Scientist: A lone phenylalanine sits among the helix and strand residues of this site on holo-ACP synthase from Rhizobiaceae. The target sequence is: MAEVEQLLLLSDDFLDRSFTERERDILTEIAASPERIAARFAAKEAVLKALQTGFSNGLSFLDIEVFNHPSGAPYVILHGPTRQLSDSLGVSRWLISLSHDGGKAIASVVAA

The starting minibinder, our first working design, is: SSAEVDVKEVRDILDRLSKKFNERKRPLGIALDASDEVEADSLERLLEREKKHLLAAGKEAGFSKEEMKDIKEAFKKAAKKVKKMKKRQ

Here is the predicted structure of the unmutated complex.
Amino acid sequence: MAEVEQLLLLSDDFLDRSFTERERDILTEIAASPERIAARFAAKEAVLKALQTGFSNGLSFLDIEVFNHPSGAPYVILHGPTRQLSDSLGVSRWLISLSHDGGKAIASVVAA
Amino acid sequence: SSAEVDVKEVRDILDRLSKKFNERKRPLGIALDASDEVEADSLERLLEREKKHLLAAGKEAGFSKEEMKDIKEAFKKAAKKVKKMKKRQ
Repeated sequence: MAEVEQLLLLSDDFLDRSFTERERDILTEIAASPERIAARFAAKEAVLKALQTGFSNGLSFLDIEVFNHPSGAPYVILHGPTRQLSDSLGVSRWLISLSHDGGKAIASVVAA
Repeated sequence: SSAEVDVKEVRDILDRLSKKFNERKRPLGIALDASDEVEADSLERLLEREKKHLLAAGKEAGFSKEEMKDIKEAFKKAAKKVKKMKKRQ
């Protein structure tokens, strides 16, 4: 189950639907492992969970880009309807953490 | 080699925490991207790491004492579930 799930996460269809071209270029450039890709995907999931109002449609993983500062600290850039929802809640920035261990990933986010 | 445990209950606990914060217009989200089963020691390490991050982020974001307590209690509950599942292995 875990190995099949990670292979599905790396498929072209999954990557195209979940990561922008800019994100995919970076992931290729750094030769990101499946765990690192899963952690970035978890960060997108965490943002959507944090913004969930129970009834919002049209939010997309492509509206959430995950990058790293030169320090290595992760950050997100929100676009489209996801950005609009975040702004409407008064979020000035997102505090995020990504980690992985043993082939699993976790992410957490807090709006500040 | 650590025993593998089912993550569903842990994910449910974390999702309930996120929902509680979202309903109070204080966005917080936690996502565990893993198969249905994970190595227990790995999951414990991930949970402890993210607990520390969330408590630090909550302080920076100005969370109330009650909100900070909710985070601590959710992670304590999640850790207990992992421990319980390890013993059944």

How do they meet?

Colleague: Every structure and effect on binding here is a computed prediction, not a measurement. The binder's second strand and second helix lie against the target's strands. Binder Glu50 hydrogen-bonds to target Ser97, Ser99 and Ser108, while binder Arg45 and Arg49 form salt bridges with target Asp101.

Scientist: In the binder, do isoleucine in place of Asp33, lysine in place of Ala34 and aspartate in place of Arg45 improve binding?

Colleague: No, they make predicted binding worse. On the strand, Ile33 adds packing against target Phe41 and a backbone hydrogen bond with target Ala105. Lys34 makes little contact. However, Asp45 puts a negative charge beside target Asp101, and both salt bridges there disappear, which plausibly outweighs any gain.

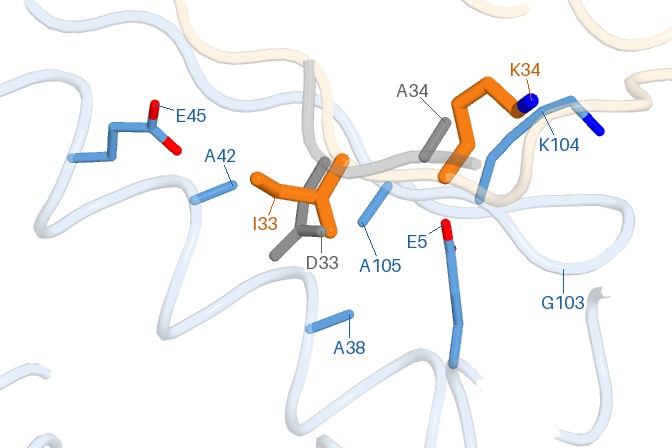
Isoleucine in place of Asp33 and lysine in place of Ala34, with old side chains gray, new ones orange, and target residues including Ala42, Glu45 and Ala105 blue. Dashes in these pictures mark polar contacts in a single prediction; the description keeps to bonds found in a majority of the models.

Scientist: Are tyrosine in place of Ser35, isoleucine in place of Asp36 and phenylalanine in place of Leu46 neutral for binding?

Colleague: No, they're predicted to be very detrimental. In the loop, Tyr35 reaches target Leu9 and Ala38, and Ile36 meets target Gln6. Phe46 keeps the leucine's partners, but along that helix Ser42 loses a hydrogen bond to target Asp101 and His53 leaves target Ser97. This trial can't separate the three effects.

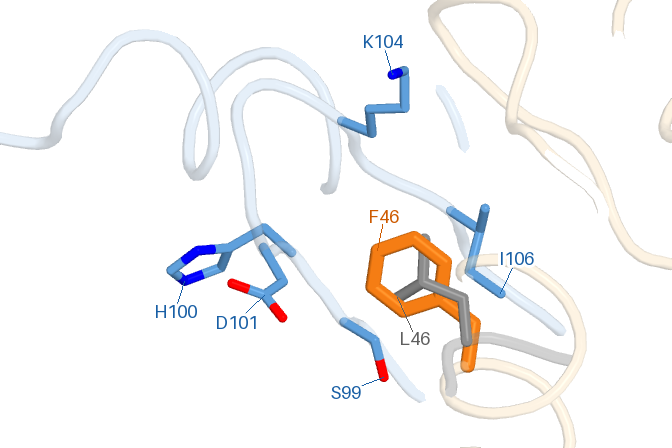
Phenylalanine in place of Leu46, with target Ser99, His100, Asp101, Lys104 and Ile106.

Scientist: Does tyrosine in place of Asp36 leave binding intact?

Colleague: Yes, predicted binding is essentially untouched. Neither side chain holds a lasting contact with the target from this loop position.

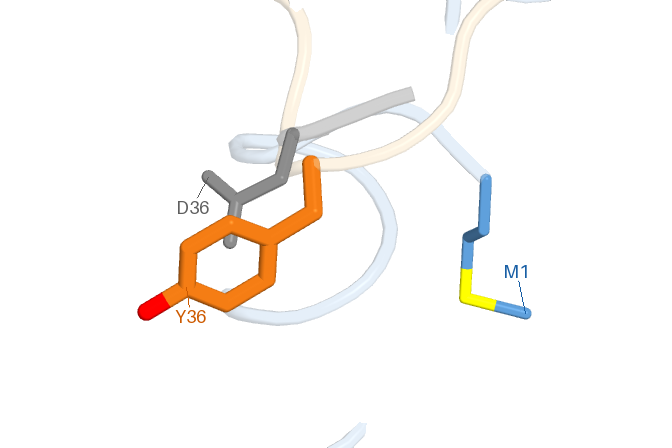
Tyrosine in place of Asp36, with target Met1.

Scientist: Do aspartate in place of Ala34, glutamine in place of Leu47 and isoleucine in place of Ala61 improve binding?

Colleague: No, they make modelled binding far worse. Asp34 and Gln47 only graze the target, while Ile61, on the second helix, gains contact with target Leu95. The binder shifts, losing its Arg49 salt bridge and a Ser42 hydrogen bond to target Asp101, which may explain the cost.

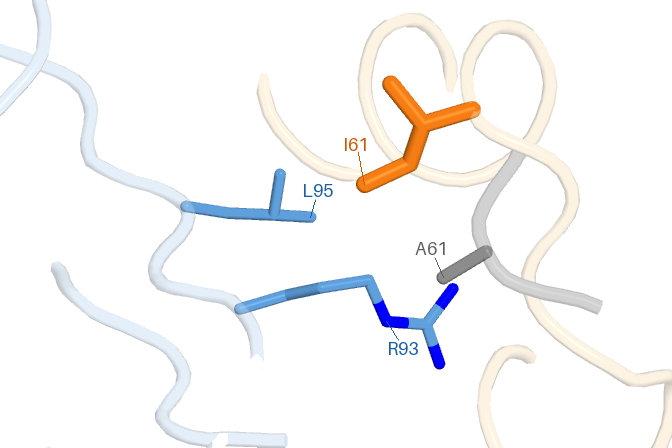
Isoleucine in place of Ala61 near target Arg93 and Leu95, with the old binder overlaid on the new pose.

Scientist: Is it neutral to put histidine in place of Leu28, tyrosine in place of Ala34 and tryptophan in place of Leu54?

Colleague: No, computed binding suffers badly. His28 still touches target Val110, Tyr34 finds target Leu9, and position 54 trades target Val110 for Ser108. Leucines may suit the nonpolar valine better than a polar or bulky ring does, but no mutation is isolated.

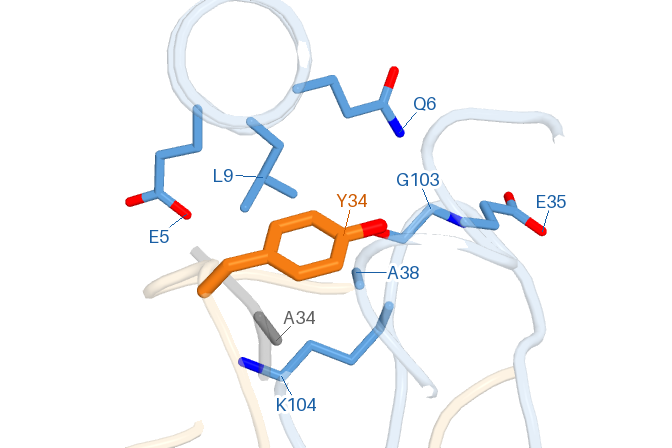
Tyrosine in place of Ala34, with target residues including Glu5, Leu9 and Ala38.

Scientist: Does isoleucine in place of Leu46 leave binding intact?

Colleague: Yes, it's predicted to stay about the same. This helix position still covers target Ser99, His100, Asp101 and Ile106, and adds Lys104 and Ala105. A hydrophobic side chain of equal size apparently does the same job.

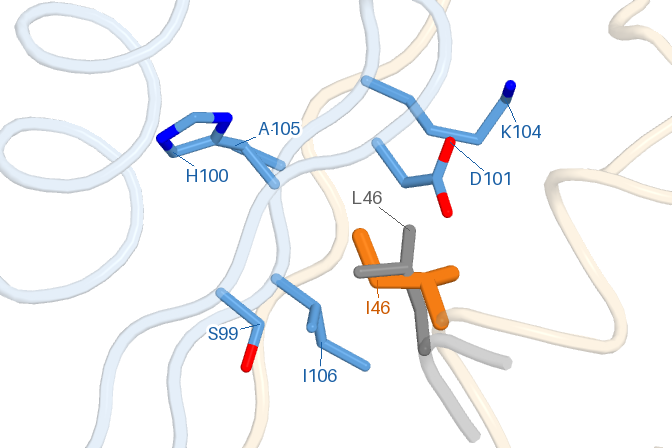
Isoleucine in place of Leu46, with target residues including Ser99, Asp101, Ala105 and Ile106.

Scientist: Do glutamine in place of Asp15, tyrosine in place of Leu32 and tyrosine in place of Glu50 improve binding?

Colleague: No, the prediction is far worse. Gln15 brushes target Lys49, and Tyr32 stays against target Ile106. Tyr50 lies along the target strand and bonds to its Ala107 backbone, but the glutamate's hydrogen bonds to the serines are gone. A carboxylate can accept bonds from several hydroxyls at once, so that loss is a likely contributor.

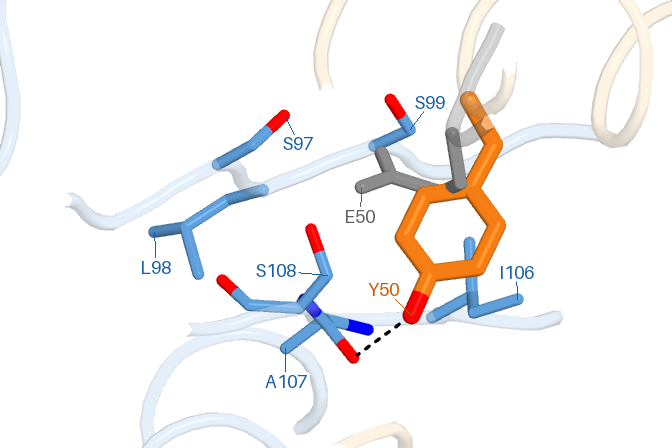
Tyrosine in place of Glu50, with target residues including Ser97, Ser99, Ala107 and Ser108.

Scientist: Are arginine in place of Leu32, isoleucine in place of Leu46 and leucine in place of Glu60 neutral together?

Colleague: No, they're strongly detrimental in the prediction. Ile46 is tolerated alone, and position 60 stays clear of the target here. Suspicion therefore falls on Arg32, which brings a charge to the strand and gives up the leucine's packing against target Ile106.

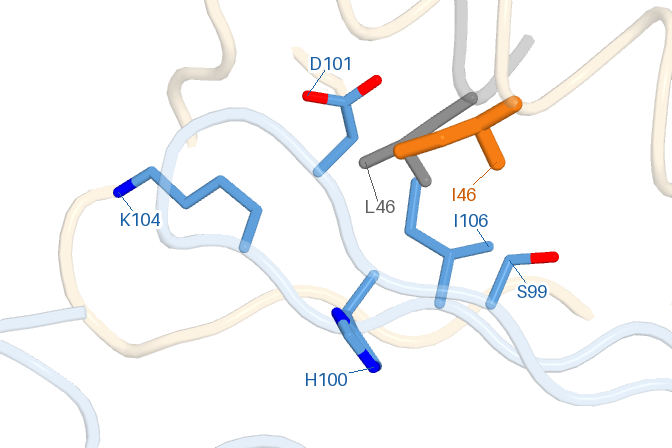
Isoleucine in place of Leu46, with target Ser99, His100, Asp101, Lys104 and Ile106.

Scientist: Does isoleucine in place of Asp36, by itself, leave binding intact?

Colleague: No, it severely impairs predicted binding. Ile36 settles against target Glu5 and binder Ser35 bonds to target Ala105, but binder Val38 leaves target Lys104, and binder Ser42 and Arg49 lose bonds to target Asp101. Since tyrosine here stays free and is harmless, the trouble may be a loop that engages at the helix's expense. This mutation could also account for the earlier trial containing it.

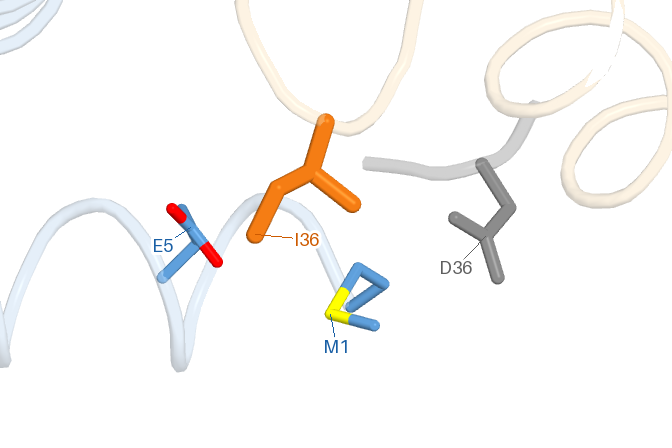
Isoleucine in place of Asp36 near target Met1 and Glu5, with the old binder overlaid on the new pose.

Scientist: Does alanine in place of Glu39 improve binding?

Colleague: No, it's roughly neutral as modelled. Neither residue engages the target from this spot on the third strand, so there seems little to lose.

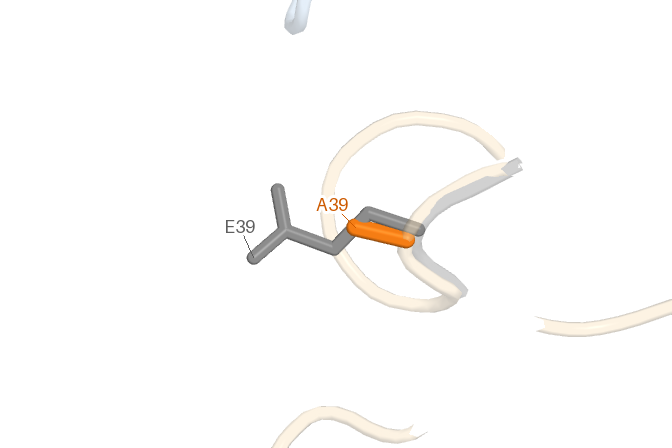
Alanine in place of Glu39, with no target residue near enough to draw.

Scientist: Is tryptophan in place of Glu39 a neutral change?

Colleague: Yes, it's predicted to be neutral. Even this large ring only skims target Gly102. The working design is still the starting sequence.

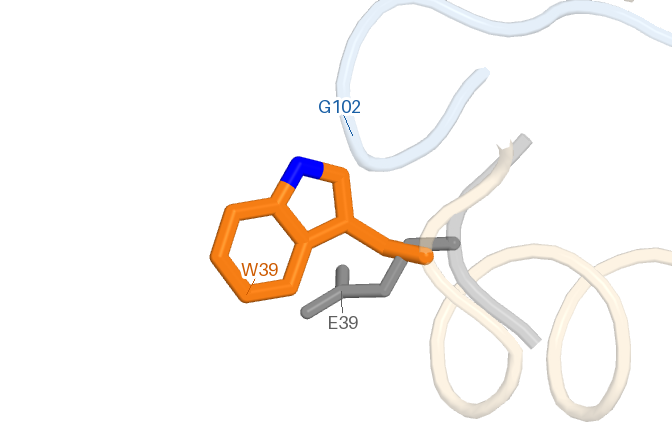
Tryptophan in place of Glu39, with target Gly102.

Scientist: Does valine in place of Asp33 leave binding intact?

Colleague: Yes, and it improves predicted binding, so Val33 enters the working design. The aspartate rests on target Ala42, close to the like charge of target Glu45. Valine removes that charge, packs against target Phe41 as well as Ala42, and gains a backbone hydrogen bond with target Ala105. A nonpolar, strand-favoring residue seems to suit this patch. Isoleucine makes the same contacts in the first trial, suggesting that its companion mutations cause the decline there.

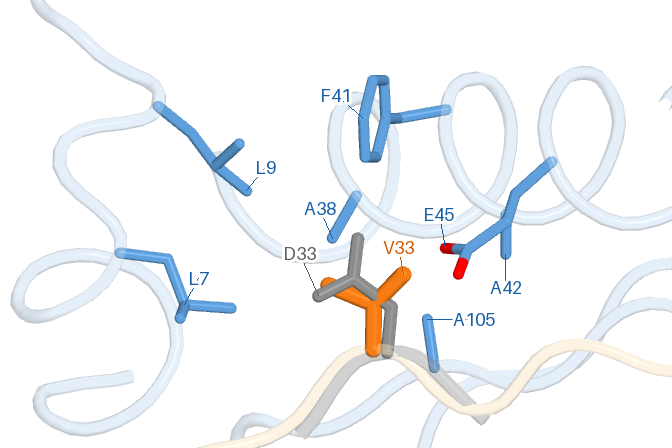
Valine in place of Asp33, with target residues including Phe41, Ala42, Glu45 and Ala105.

Scientist: Does leucine in place of Ala31 improve binding further?

Colleague: No, it makes computed binding worse. Both residues touch target Ala42, Glu45 and Ala46 and pair with the backbone of target Ala107. Leucine finds no new partner, and binder Asn22 loses its hold on target Lys49 and Ala50, so the added bulk may crowd the target helix.

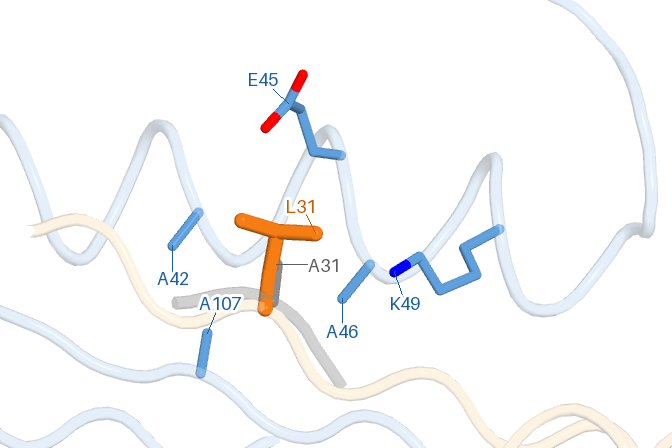
Leucine in place of Ala31, with target Ala42, Glu45, Ala46, Lys49 and Ala107.

Scientist: Is phenylalanine in place of Ala61 neutral as far as binding goes?

Colleague: Yes, the expected effect is neutral, and Ala61 stays. Alanine touches only target Ala112, whereas the ring also reaches Leu95, Val110 and Ala111. Losses elsewhere, including binder Pro27 against target Trp94, may offset that.

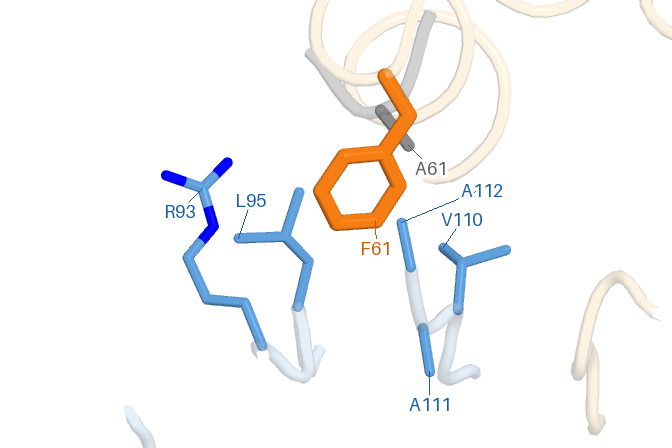
Phenylalanine in place of Ala61, with target Arg93, Leu95, Val110, Ala111 and Ala112.

Scientist: Do asparagine in place of Ser2, alanine in place of Ser18 and leucine in place of Ala57 leave binding intact?

Colleague: Yes, and they're predicted to improve it, so all three join the working design. On the second helix, Ala57 reaches only target Leu95, while Leu57 also spreads over target Ile96, Ser97, Ser108 and Val110. Asn2 and Ala18 make no lasting contact, so covering this largely nonpolar surface is the likeliest cause, though no trial isolates it.

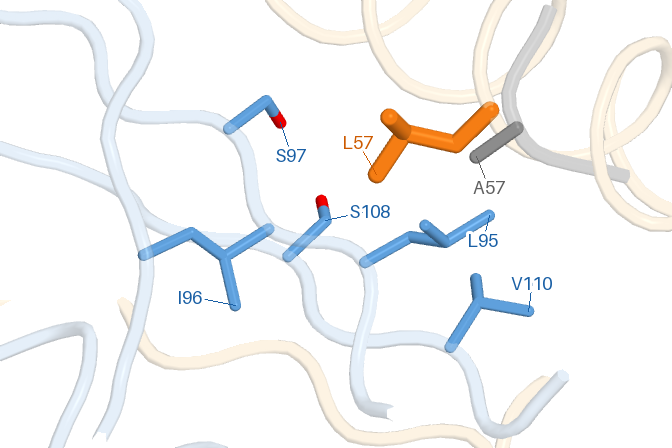
Leucine in place of Ala57, with target Leu95, Ile96, Ser97, Ser108 and Val110.

Scientist: Do tyrosine in place of Leu43, valine in place of Leu47 and methionine in place of Glu60 improve binding?

Colleague: No, these helix mutations make predicted binding worse. Tyr43 gains packing against target Lys104, but Val47 falls short of target Ile106. In the working design, Glu60 now forms a salt bridge with target Arg93. Methionine keeps its contact with target Leu95 but can't pair with that charge, which probably contributes.

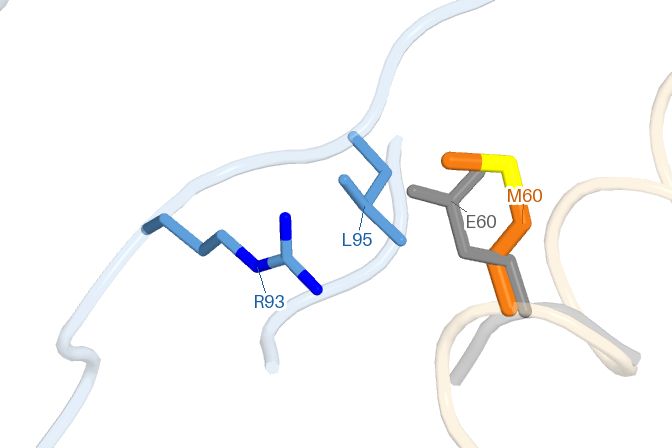
Methionine in place of Glu60, with target Arg93 and Leu95.

Scientist: Which design comes out best overall?

Colleague: The one carrying Asn2, Ala18, Val33 and Leu57. It's predicted to bind better than the start, with a confidently modelled interface. Its sequence is: SNAEVDVKEVRDILDRLAKKFNERKRPLGIALVASDEVEADSLERLLEREKKHLLALGKEAGFSKEEMKDIKEAFKKAAKKVKKMKKRQ

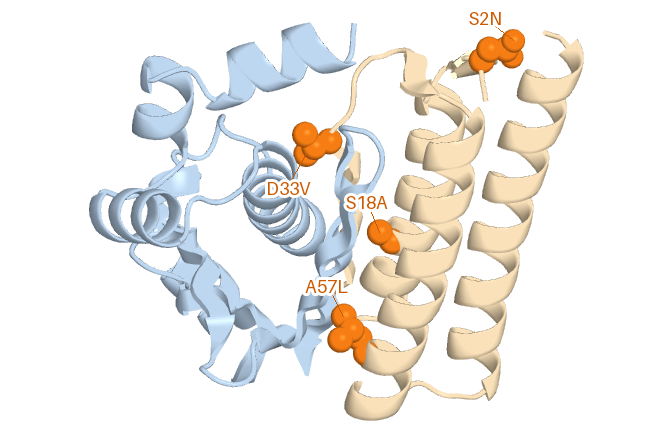
The final complex, with the target pale blue, the binder pale orange and side chains that differ from the start as orange spheres.

Scientist: So what does this target want from a binder?

Colleague: The predictions favor backbone pairing from binder Pro27, Gly29, Ala31 and Val33 to target Ala111, Val109, Ala107 and Ala105. Position 31 does better small, and position 33 nonpolar and branched beside target Phe41. Along the binder's helix, they favor leucine or isoleucine at 46 and, less certainly, leucines at 54 and 57. They also suggest keeping Glu50 at the target's serines, Arg45 and Arg49 at its Asp101, and Glu60 at its Arg93.

They argue against negative charge near target Glu45 or Asp101, isoleucine at binder position 36, and probably arginine at 32. Extra packing tends not to pay when the polar contacts are lost in exchange.